# Mutations in a minibinder against a PHP-family phosphoesterase

The target is a metal-dependent phosphoesterase of the PHP family, from Cyanophyceae.

Target sequence: MSVNLVPASASFSSLSKTWENAQKQYVESTAMSRSALIQVLQGIDADSCPTSYNFHAHTTKSDGQLDPIALIQQAIAIGLKGLAITDHHTTEGYQIARHWLNHRKSHACKPDNIPSLTLWTGVEINAHLLETDVHILGYAFDPDAPSIYPYLQHHSAPRQNSGAGAVIAAIQNAGGLAVLAHPARYRRPSAELIPEASRLGIDGVEVFYGYRRTNPWYPTPKITEEIQQLAWDYNLLPTCGTDTHGLNLLVRL

Starting minibinder: SEERREELEATLARLLAIDRSGLDDEQQIGYDQARGFLEVMLQTFDKNPENADVVIEWVREAMQ

Folding the sequences together gives this model.
């Protein structure tokens, strides 16, 4: 007996009019969603990811293995309240997932089956900070804003444009929040990188991250304590995410 | 419901019995996505048993 558990392929072919409506709804929602995201981030903790919130995941539109629709379907099945798809240098995965989600909400046959999940815009952008290659996450920005356009071209921006200060400003000028990803994964210590990112005006840091590839996923305890203290000391918003690249949104790999 | 957990487990077992190497590229993508979905649903079933109804609805839609 064959079971078709990838419902996503059939829904792509019917998106043309829904795409126009989703573009309008996106513009309105982005203008208000930055404030809502700040409120959410102020309340996250070590238990938030991976079952309540996930702000760091990749699709087939960059280097992940989940199709965008499969990813949003897993997020709904898990019961996530909030999600961001943070593909490298593109919002294409977000756009596909958002159109699917909006179509489901518009055509729900049973109103009590409408998902409560909020999907924010997201991207992961290559940058350099203190001559160290880092990743900066962007959230709740307008993907059509001129300032972010150079960073959504499916590749790293040229080095003269990839300084962390320029990337942070590009995200913020697009109306979004800039966040330093997994700050303990880089060549330089987080205690050097976070103060400099703060000086450049970054909004937050990924406090809750799994540096070991565990199943079940959990934020790495001693590193999380260190990063949380730095976030408090520099008045930075915390974020959380699995950094999923595989087929299971509940784990990093 | 325990019946729905058993249905999900049986579905995963049937999927895993398929010889993945005999599938074409598009079918292998579908196989991998379906496996990931079933594994996530089973891992979260005890915390969110009501989500099985949503998944069953999506499977039925995909079969259309």
């Amino acid at each position: 007996m064959s079971v078709n558990l990838v419902p996503a392929s059939a829904s792509f072919s019917s998106l043309s009019k829904t795409w126009e409506n989703a573009q309008k709804q996106y513009v309105e929602s982005t203008a208000m969603s930055r404030s809502a995201l700040i409120q959410v981030l102020q309340g996250i903790d070590a238990d938030s990811c991976p079952t309540s919130y996930n702000f760091h995941a990749h699709t087939t539109k960059s280097d992940g293995q989940l199709d965008p629709i499969a990813l949003i379907q897993q997020a709904i099945a898990i019961g996530l309240k909030g999600l961001a798809i943070t593909d490298h240098h593109t919002t294409e995965g977000y756009q596909i997932a958002r159109h699917w989600l909006n179509h489901r909400k518009s055509h729900a046959c049973k109103p009590d089956n409408i998902p409560s999940l909020t999907l924010w815009t997201g991207v992961e952008i290559n940058a350099h900070l203190l001559e160290t290659d880092v990743h900066i996450l962007g959230y709740a920005f307008d993907p059509d804003a001129p300032s972010i356009y150079p960073y959504l071209q499916h590749h790293s921006a040229p080095r003269q444009n990839s300084g962390a200060g320029a990337v942070i400003a590009a995200i913020q000028n697009a109306g979004g929040l800039a966040v330093l990803a997994h700050p303990a994964r880089y060549r330089r210590p987080s205690a050097e990188l976070i103060p400099e990112a703060s000086r450049l005006g970054i909004d937050g840091v990924e406090v809750f991250y799994g540096y070991r590839r565990t199943n079940p996923w959990y934020p790495t305890p001693k590193i999380t304590e260190e990063i949380q203290q730095l976030a408090w000391d520099y008045n930075l918003l915390p974020t959380c995410g699995t950094d999923t690249h595989g087929l299971n949104l509940l784990v990093r790999l | 419901s325990e019946e729905r957990r058993e249905e999900l487990e049986a579905t995963l077992a049937r999927l895993l019995a398929i010889d993945r190497s005999g599938l074409d590229d598009e079918q292998q993508i579908g196989y991998d996505q379906a496996r990931g979905f079933l594994e996530v649903m089973l891992q979260t079933f005890d915390k969110n048993p009501e989500n099985a109804d949503v998944v069953i609805e999506w499977v039925r839609e995909a079969m259309q």

All structures and outcomes described here are computed predictions, not laboratory measurements.

## Q33->D + T44->A + N48->L

There is reason to expect that Q33->D + T44->A + N48->L weakens binding, so the starting design remains the running best. In binder helix 2, Q33 hydrogen-bonds to the target's Q65 backbone and T44 rests on target L250. The binder's loop residue N48 bonds to the target's I78 backbone. The variant cannot be placed reliably, perhaps because aspartate and leucine lack the amides' hydrogen-bond donors.

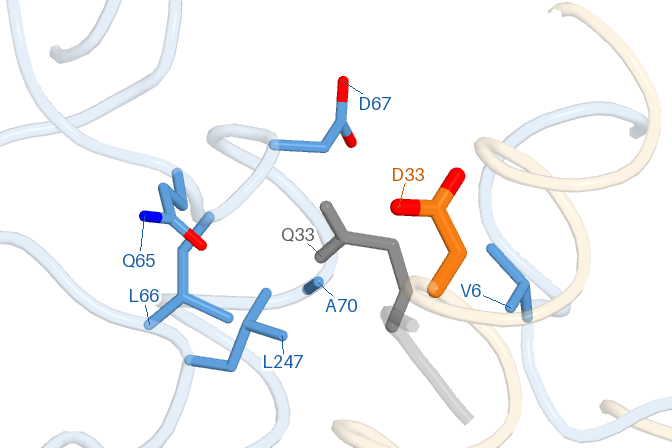
Q33->D overlaid on the earlier pose near target Q65, L66 and A70, with the old side chain gray, the new orange and target residues blue. These views use one predicted model apiece and draw its polar contacts as dashes; the text goes by what most predictions agree on, which may be fewer bonds.

## R14->E + G36->F + R60->D

Benchmarked against the running best, R14->E + G36->F + R60->D ranks lower for predicted binding. Binder R14 (helix 1) and R60 (helix 3) make no lasting contacts, while G36 (helix 2) grazes target Q74 and L247. A phenyl ring may crowd that spot, though the variant's placement is uncertain.

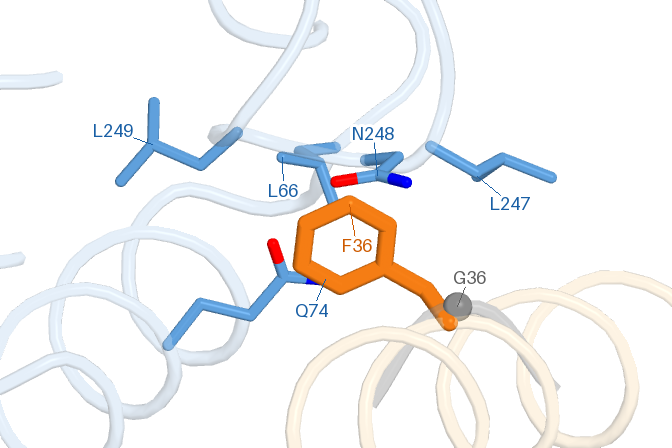
G36->F overlaid on the earlier pose, near target Q74 and L247.

## T44->V + N48->Y

By the model's reckoning, T44->V + N48->Y binds far more strongly than the running best, and replaces it. Binder position 44 moves from target L250 to I78, while position 48 trades its hydrogen bond for packing against target P50, T51 and L250. The binder shifts, bringing its V54 against target G79. Added nonpolar contact plausibly helps, but neither mutation is tested alone.

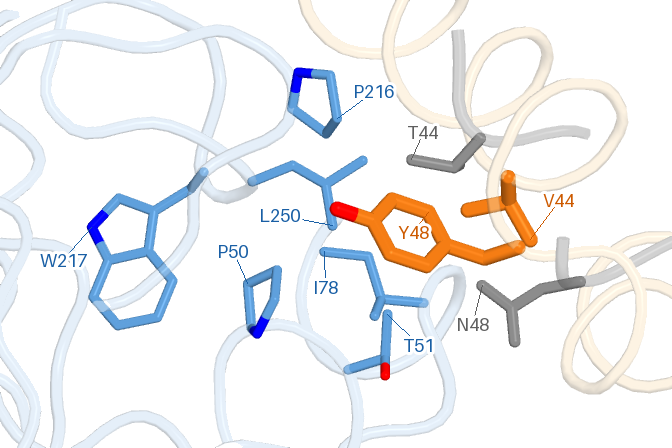
T44->V + N48->Y near target P50, T51, I78 and L250, with the old binder overlaid on the new pose.

## E61->Q

The mutation evaluated is E61->Q, which gives a tighter predicted binder and is carried forward. In binder helix 3, E61 forms a salt bridge with target R104 and a hydrogen bond with target N113. The neutral glutamine only brushes target K110 and P111, so the contacts do not explain the gain.

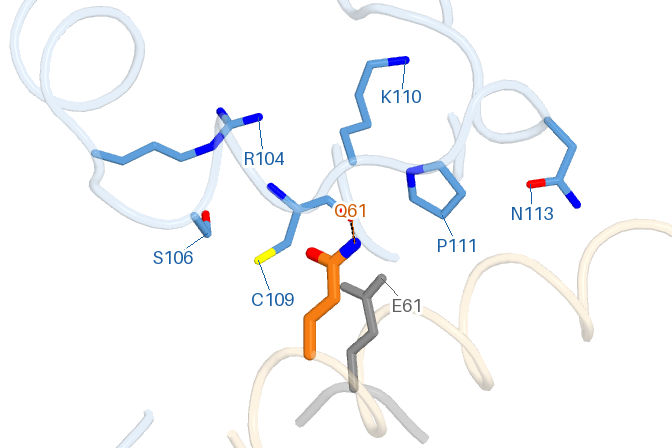
E61->Q near target R104, K110, P111 and N113.

## R14->E + Q43->R

R14->E + Q43->R is expected to make binding much weaker. Binder position 14 stays out of steady contact. In helix 2, binder Q43 hydrogen-bonds to target N215 and N248, whereas arginine lies against target P216 and L250 in a different pose. The lost bonds may matter in this setting.

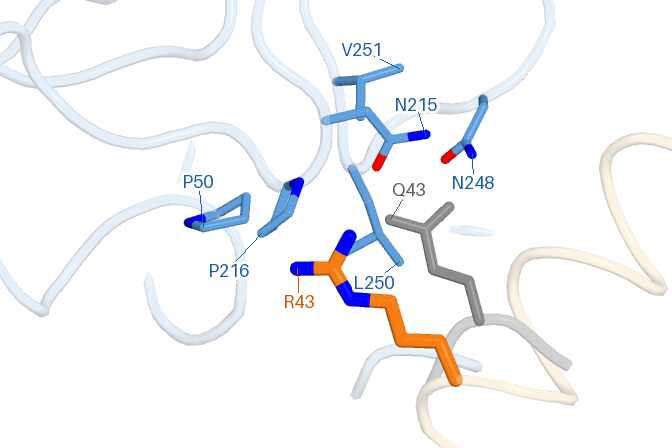
Q43->R near target N215, P216, N248 and L250.

## Q33->L + G36->L

Against the running best, Q33->L + G36->L ranks far lower for predicted binding. Leucine cannot reproduce the hydrogen bonds from binder Q33 to the backbone of target Q65 and D67, and at binder position 36 it adds bulk near target Q74 and L247. Either could explain why no dependable pose emerges.

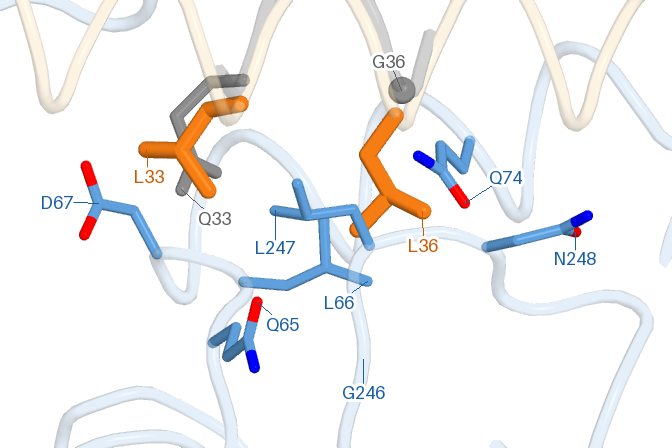
Q33->L + G36->L overlaid on the earlier pose, near target Q65, D67 and L247.

## Y48->V

By the model's reckoning, Y48->V gives a far weaker binder than the running best. The binder's tyrosine covers target P50, T51 and L250, but valine only skims target A77 and I78, and the binder docks differently. The ring appears to support the running best's pose.

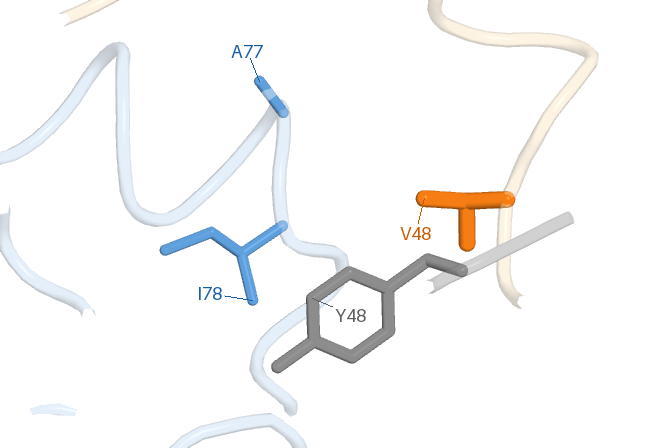
Y48->V near target A77 and I78, with the old binder overlaid on the new pose.

## Q33->V + V54->I

Under evaluation is Q33->V + V54->I, and the result is a much looser predicted binder. At binder position 33, valine keeps only the contact with target A70 and loses the backbone hydrogen bonds, a plausible cost. In helix 3, binder position 54 retains target G79 but exchanges A77 for I114 as the pose shifts.

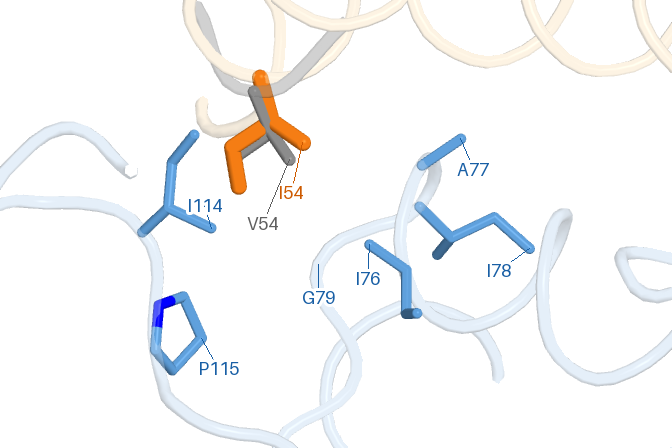
V54->I near target A77, G79 and I114.

## Q33->E + A62->V

There is reason to expect that Q33->E + A62->V greatly weakens binding. Binder A62, in helix 3, has no stable contact, which casts suspicion on position 33. Glutamate has glutamine's shape but lacks its donor and would put negative charge beside target D67. The variant's pose is too uncertain to confirm this.

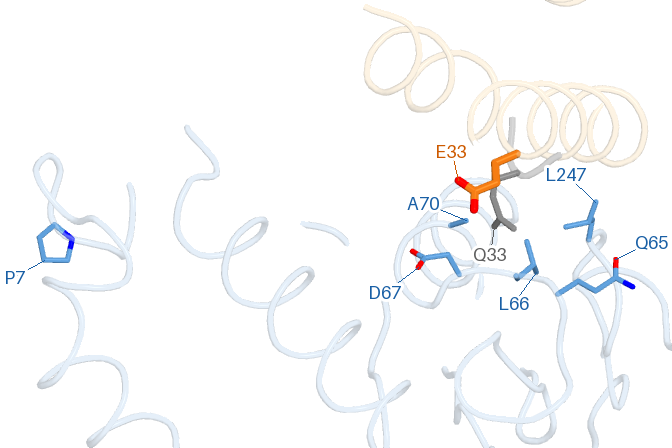
Q33->E near target Q65, L66 and D67.

## Q43->N + Y48->F + Q61->N

Benchmarked against the running best, Q43->N + Y48->F + Q61->N ranks far lower for modelled binding. The shorter binder N43 bonds to target N215 but no longer N248. Binder F48 keeps the tyrosine's partners and adds target P216, while binder N61 stays peripheral. The pose shifts, and binder Q33 leaves target A70. No single change clearly accounts for so large a loss.

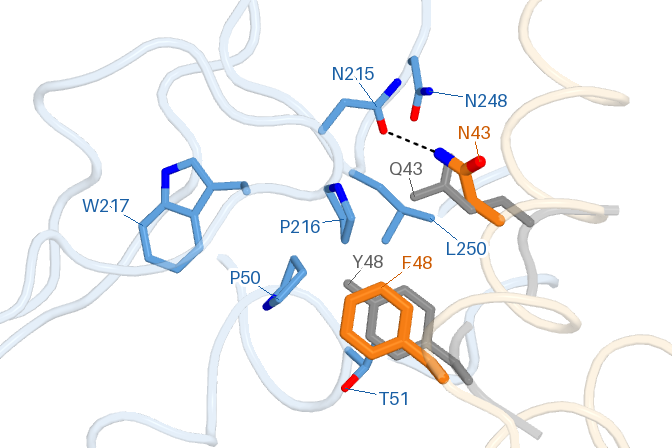
Q43->N + Y48->F near target P50, N215, N248 and L250.

## M41->F

The model rates M41->F a far weaker binder than the running best. In binder helix 2, methionine lightly touches target L5 and A77, whereas phenylalanine sits against A77. The rigid ring seems to displace the helix: binder F37 loses target A77, and binder Q33 exchanges its backbone hydrogen bonds for bonding to the target's D67 side chain.

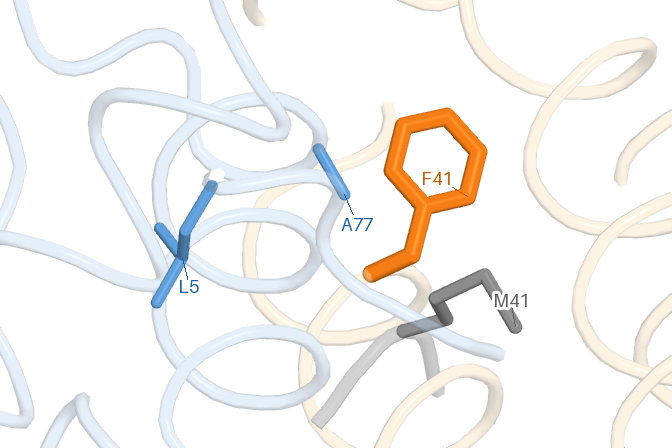
M41->F near target L5 and A77.

## Q33->L + F37->N + V55->Y

The variant evaluated is Q33->L + F37->N + V55->Y, predicted to bind much more loosely. It removes the binder's Q33 amide and the helix 2 ring that meets target L5, Q73, Q74 and A77. It also enlarges binder V55, in helix 3 beside target A77. No reliable complex results, and the causes cannot be separated.

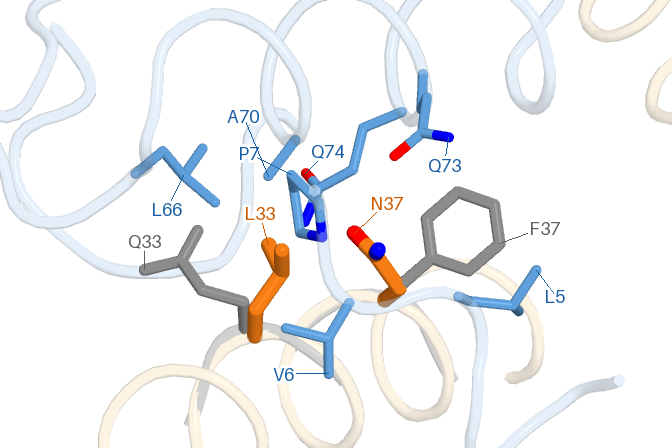
Q33->L + F37->N overlaid on the earlier pose, near target A70, Q73 and Q74.

## E57->R

E57->R is expected to make binding far weaker. Binder E57, in helix 3, has no persistent target partner and the variant's placement is unresolved, so contacts offer no explanation. The charge reversal might disturb longer-range electrostatics or the binder's own fold.

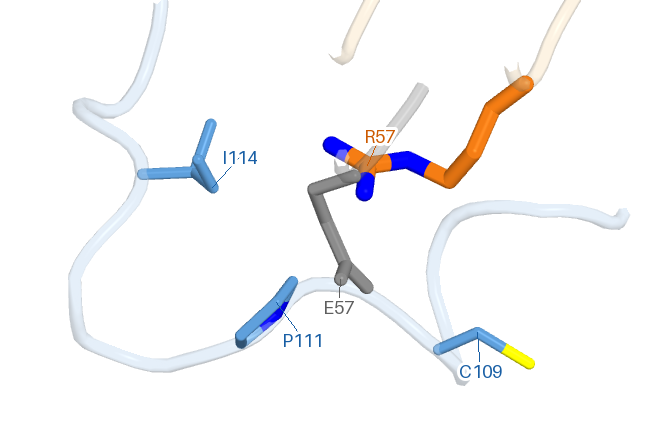
E57->R overlaid on the earlier pose, near target C109, P111 and I114.

## G36->A + V40->F

Compared with the running best, G36->A + V40->F ranks far lower for predicted binding. Binder V40, in helix 2, nestles among target Q74, I78, N248 and L250, where phenylalanine may not fit. Alanine adds only a methyl group near target L247, but its share is unknown, and the variant has no trustworthy pose.

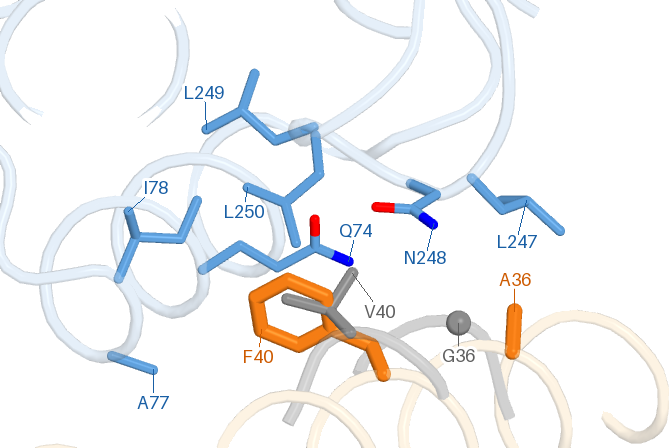
G36->A + V40->F near target Q74, I78, L247 and L250.

## V40->E + V54->F

By the model's reckoning, V40->E + V54->F binds far more weakly than the running best. Glutamate would bury a charge beside target I78 and L250, and phenylalanine could crowd target A77 and G79, where binder V54 rests. Both are inferences, since the variant cannot be positioned with confidence.

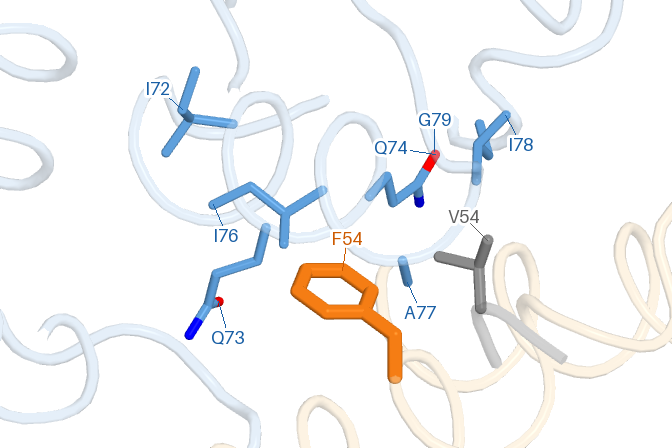
V54->F overlaid on the earlier pose, near target A77 and G79.

## F37->L + Q43->R + Y48->V

Under evaluation is F37->L + Q43->R + Y48->V, a far tighter predicted binder that becomes the running best. Binder L37 keeps target Q73 and Q74 but releases L5 and A77. Binder R43 holds target N215 and L250, without the bond to N248, and binder V48 hardly reaches the target. As the pose shifts, binder V44 gains target L250, and binder N51 bonds to the backbone of target I76 and A77 instead of I78.

Q43->R and Y48->V each appear earlier in much poorer variants. The smaller residue at binder position 37 may permit a seating that suits them, though no variant isolates it.

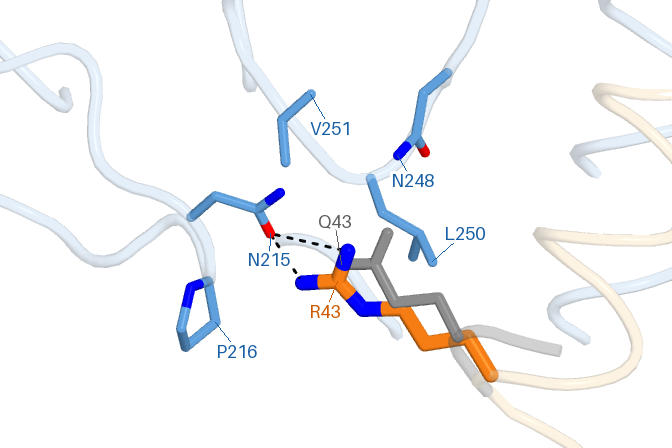
Q43->R near target N215, N248 and L250.

## G36->A + K47->R

There is reason to expect that G36->A + K47->R strengthens binding, and both mutations are kept. Binder A36 rests on target L247, which glycine only grazed. In helix 2, binder R47 stays against target T51 but bonds to the target backbone at I78 rather than T51. Binder Q33 gains a bond to target D67 while losing Q65 and L66. Either mutation could supply the gain, which suggests that V40->F was the liability in the earlier pairing with G36->A.

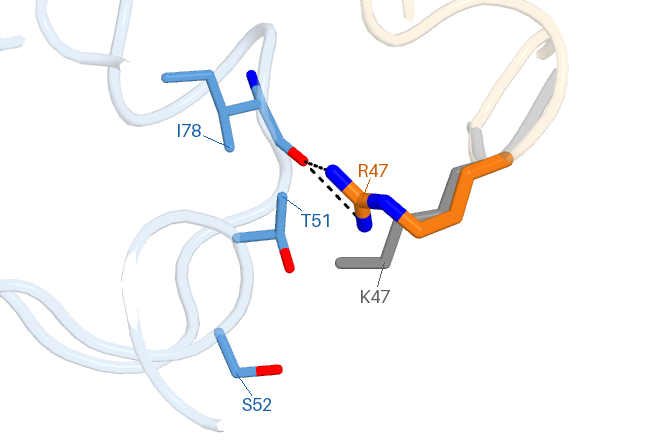
K47->R near target T51, S52 and I78.

## N51->I

Benchmarked against the running best, N51->I ranks lower for predicted binding. In binder helix 3, isoleucine touches target I76 but cannot make asparagine's bonds to the I76 and A77 backbone. Binder V55 also loses target A77, and binder W58 loses target R104, suggesting that the amide helps seat this helix.

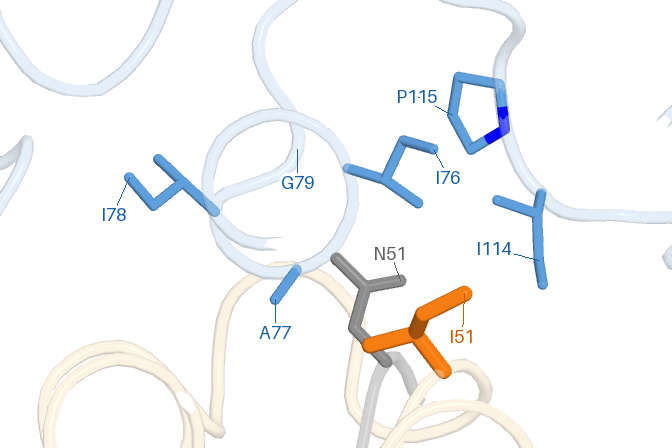
N51->I near target I76, A77 and I78.

## The overall best design and what the target favors

The best design carries G36->A + F37->L + Q43->R + T44->V + K47->R + N48->V + E61->Q. It is predicted to bind far better than the start, with a confidently modelled interface.

Final sequence: SEERREELEATLARLLAIDRSGLDDEQQIGYDQARALLEVMLRVFDRVPENADVVIEWVRQAMQ

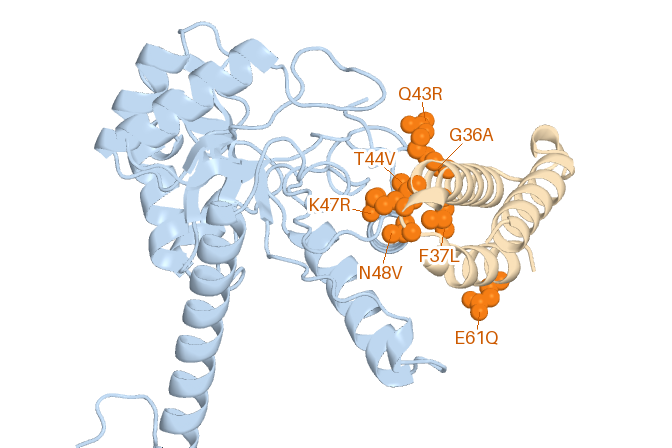
The final complex, with the target pale blue, the binder pale orange and side chains that differ from the start as orange spheres.

The predictions favor modestly sized nonpolar side chains along binder helix 2: A36 against target L247, L37 against target Q73 and Q74, M41 against target A77, and V40 and V44 against target I78 and L250. Binder helix 3 extends this surface, with V55 on target A77 and W58 on target Q73, I76, W100 and R104.

Around that core they favor hydrogen-bond donors: binder Q33 for target D67, binder R43 for target N215, and binder R47 and N51 for the target backbone from I76 to I78.

They disfavor phenylalanine at binder position 41, isoleucine at 51 and arginine at 57. Replacing binder Q33, placing large residues at 36, 40 or 54, or charging position 40 also looks unfavorable, although that evidence comes only from combined mutations. Preferences at binder positions 43 and 48 appear to depend on the pose, so these are best judged together with position 37.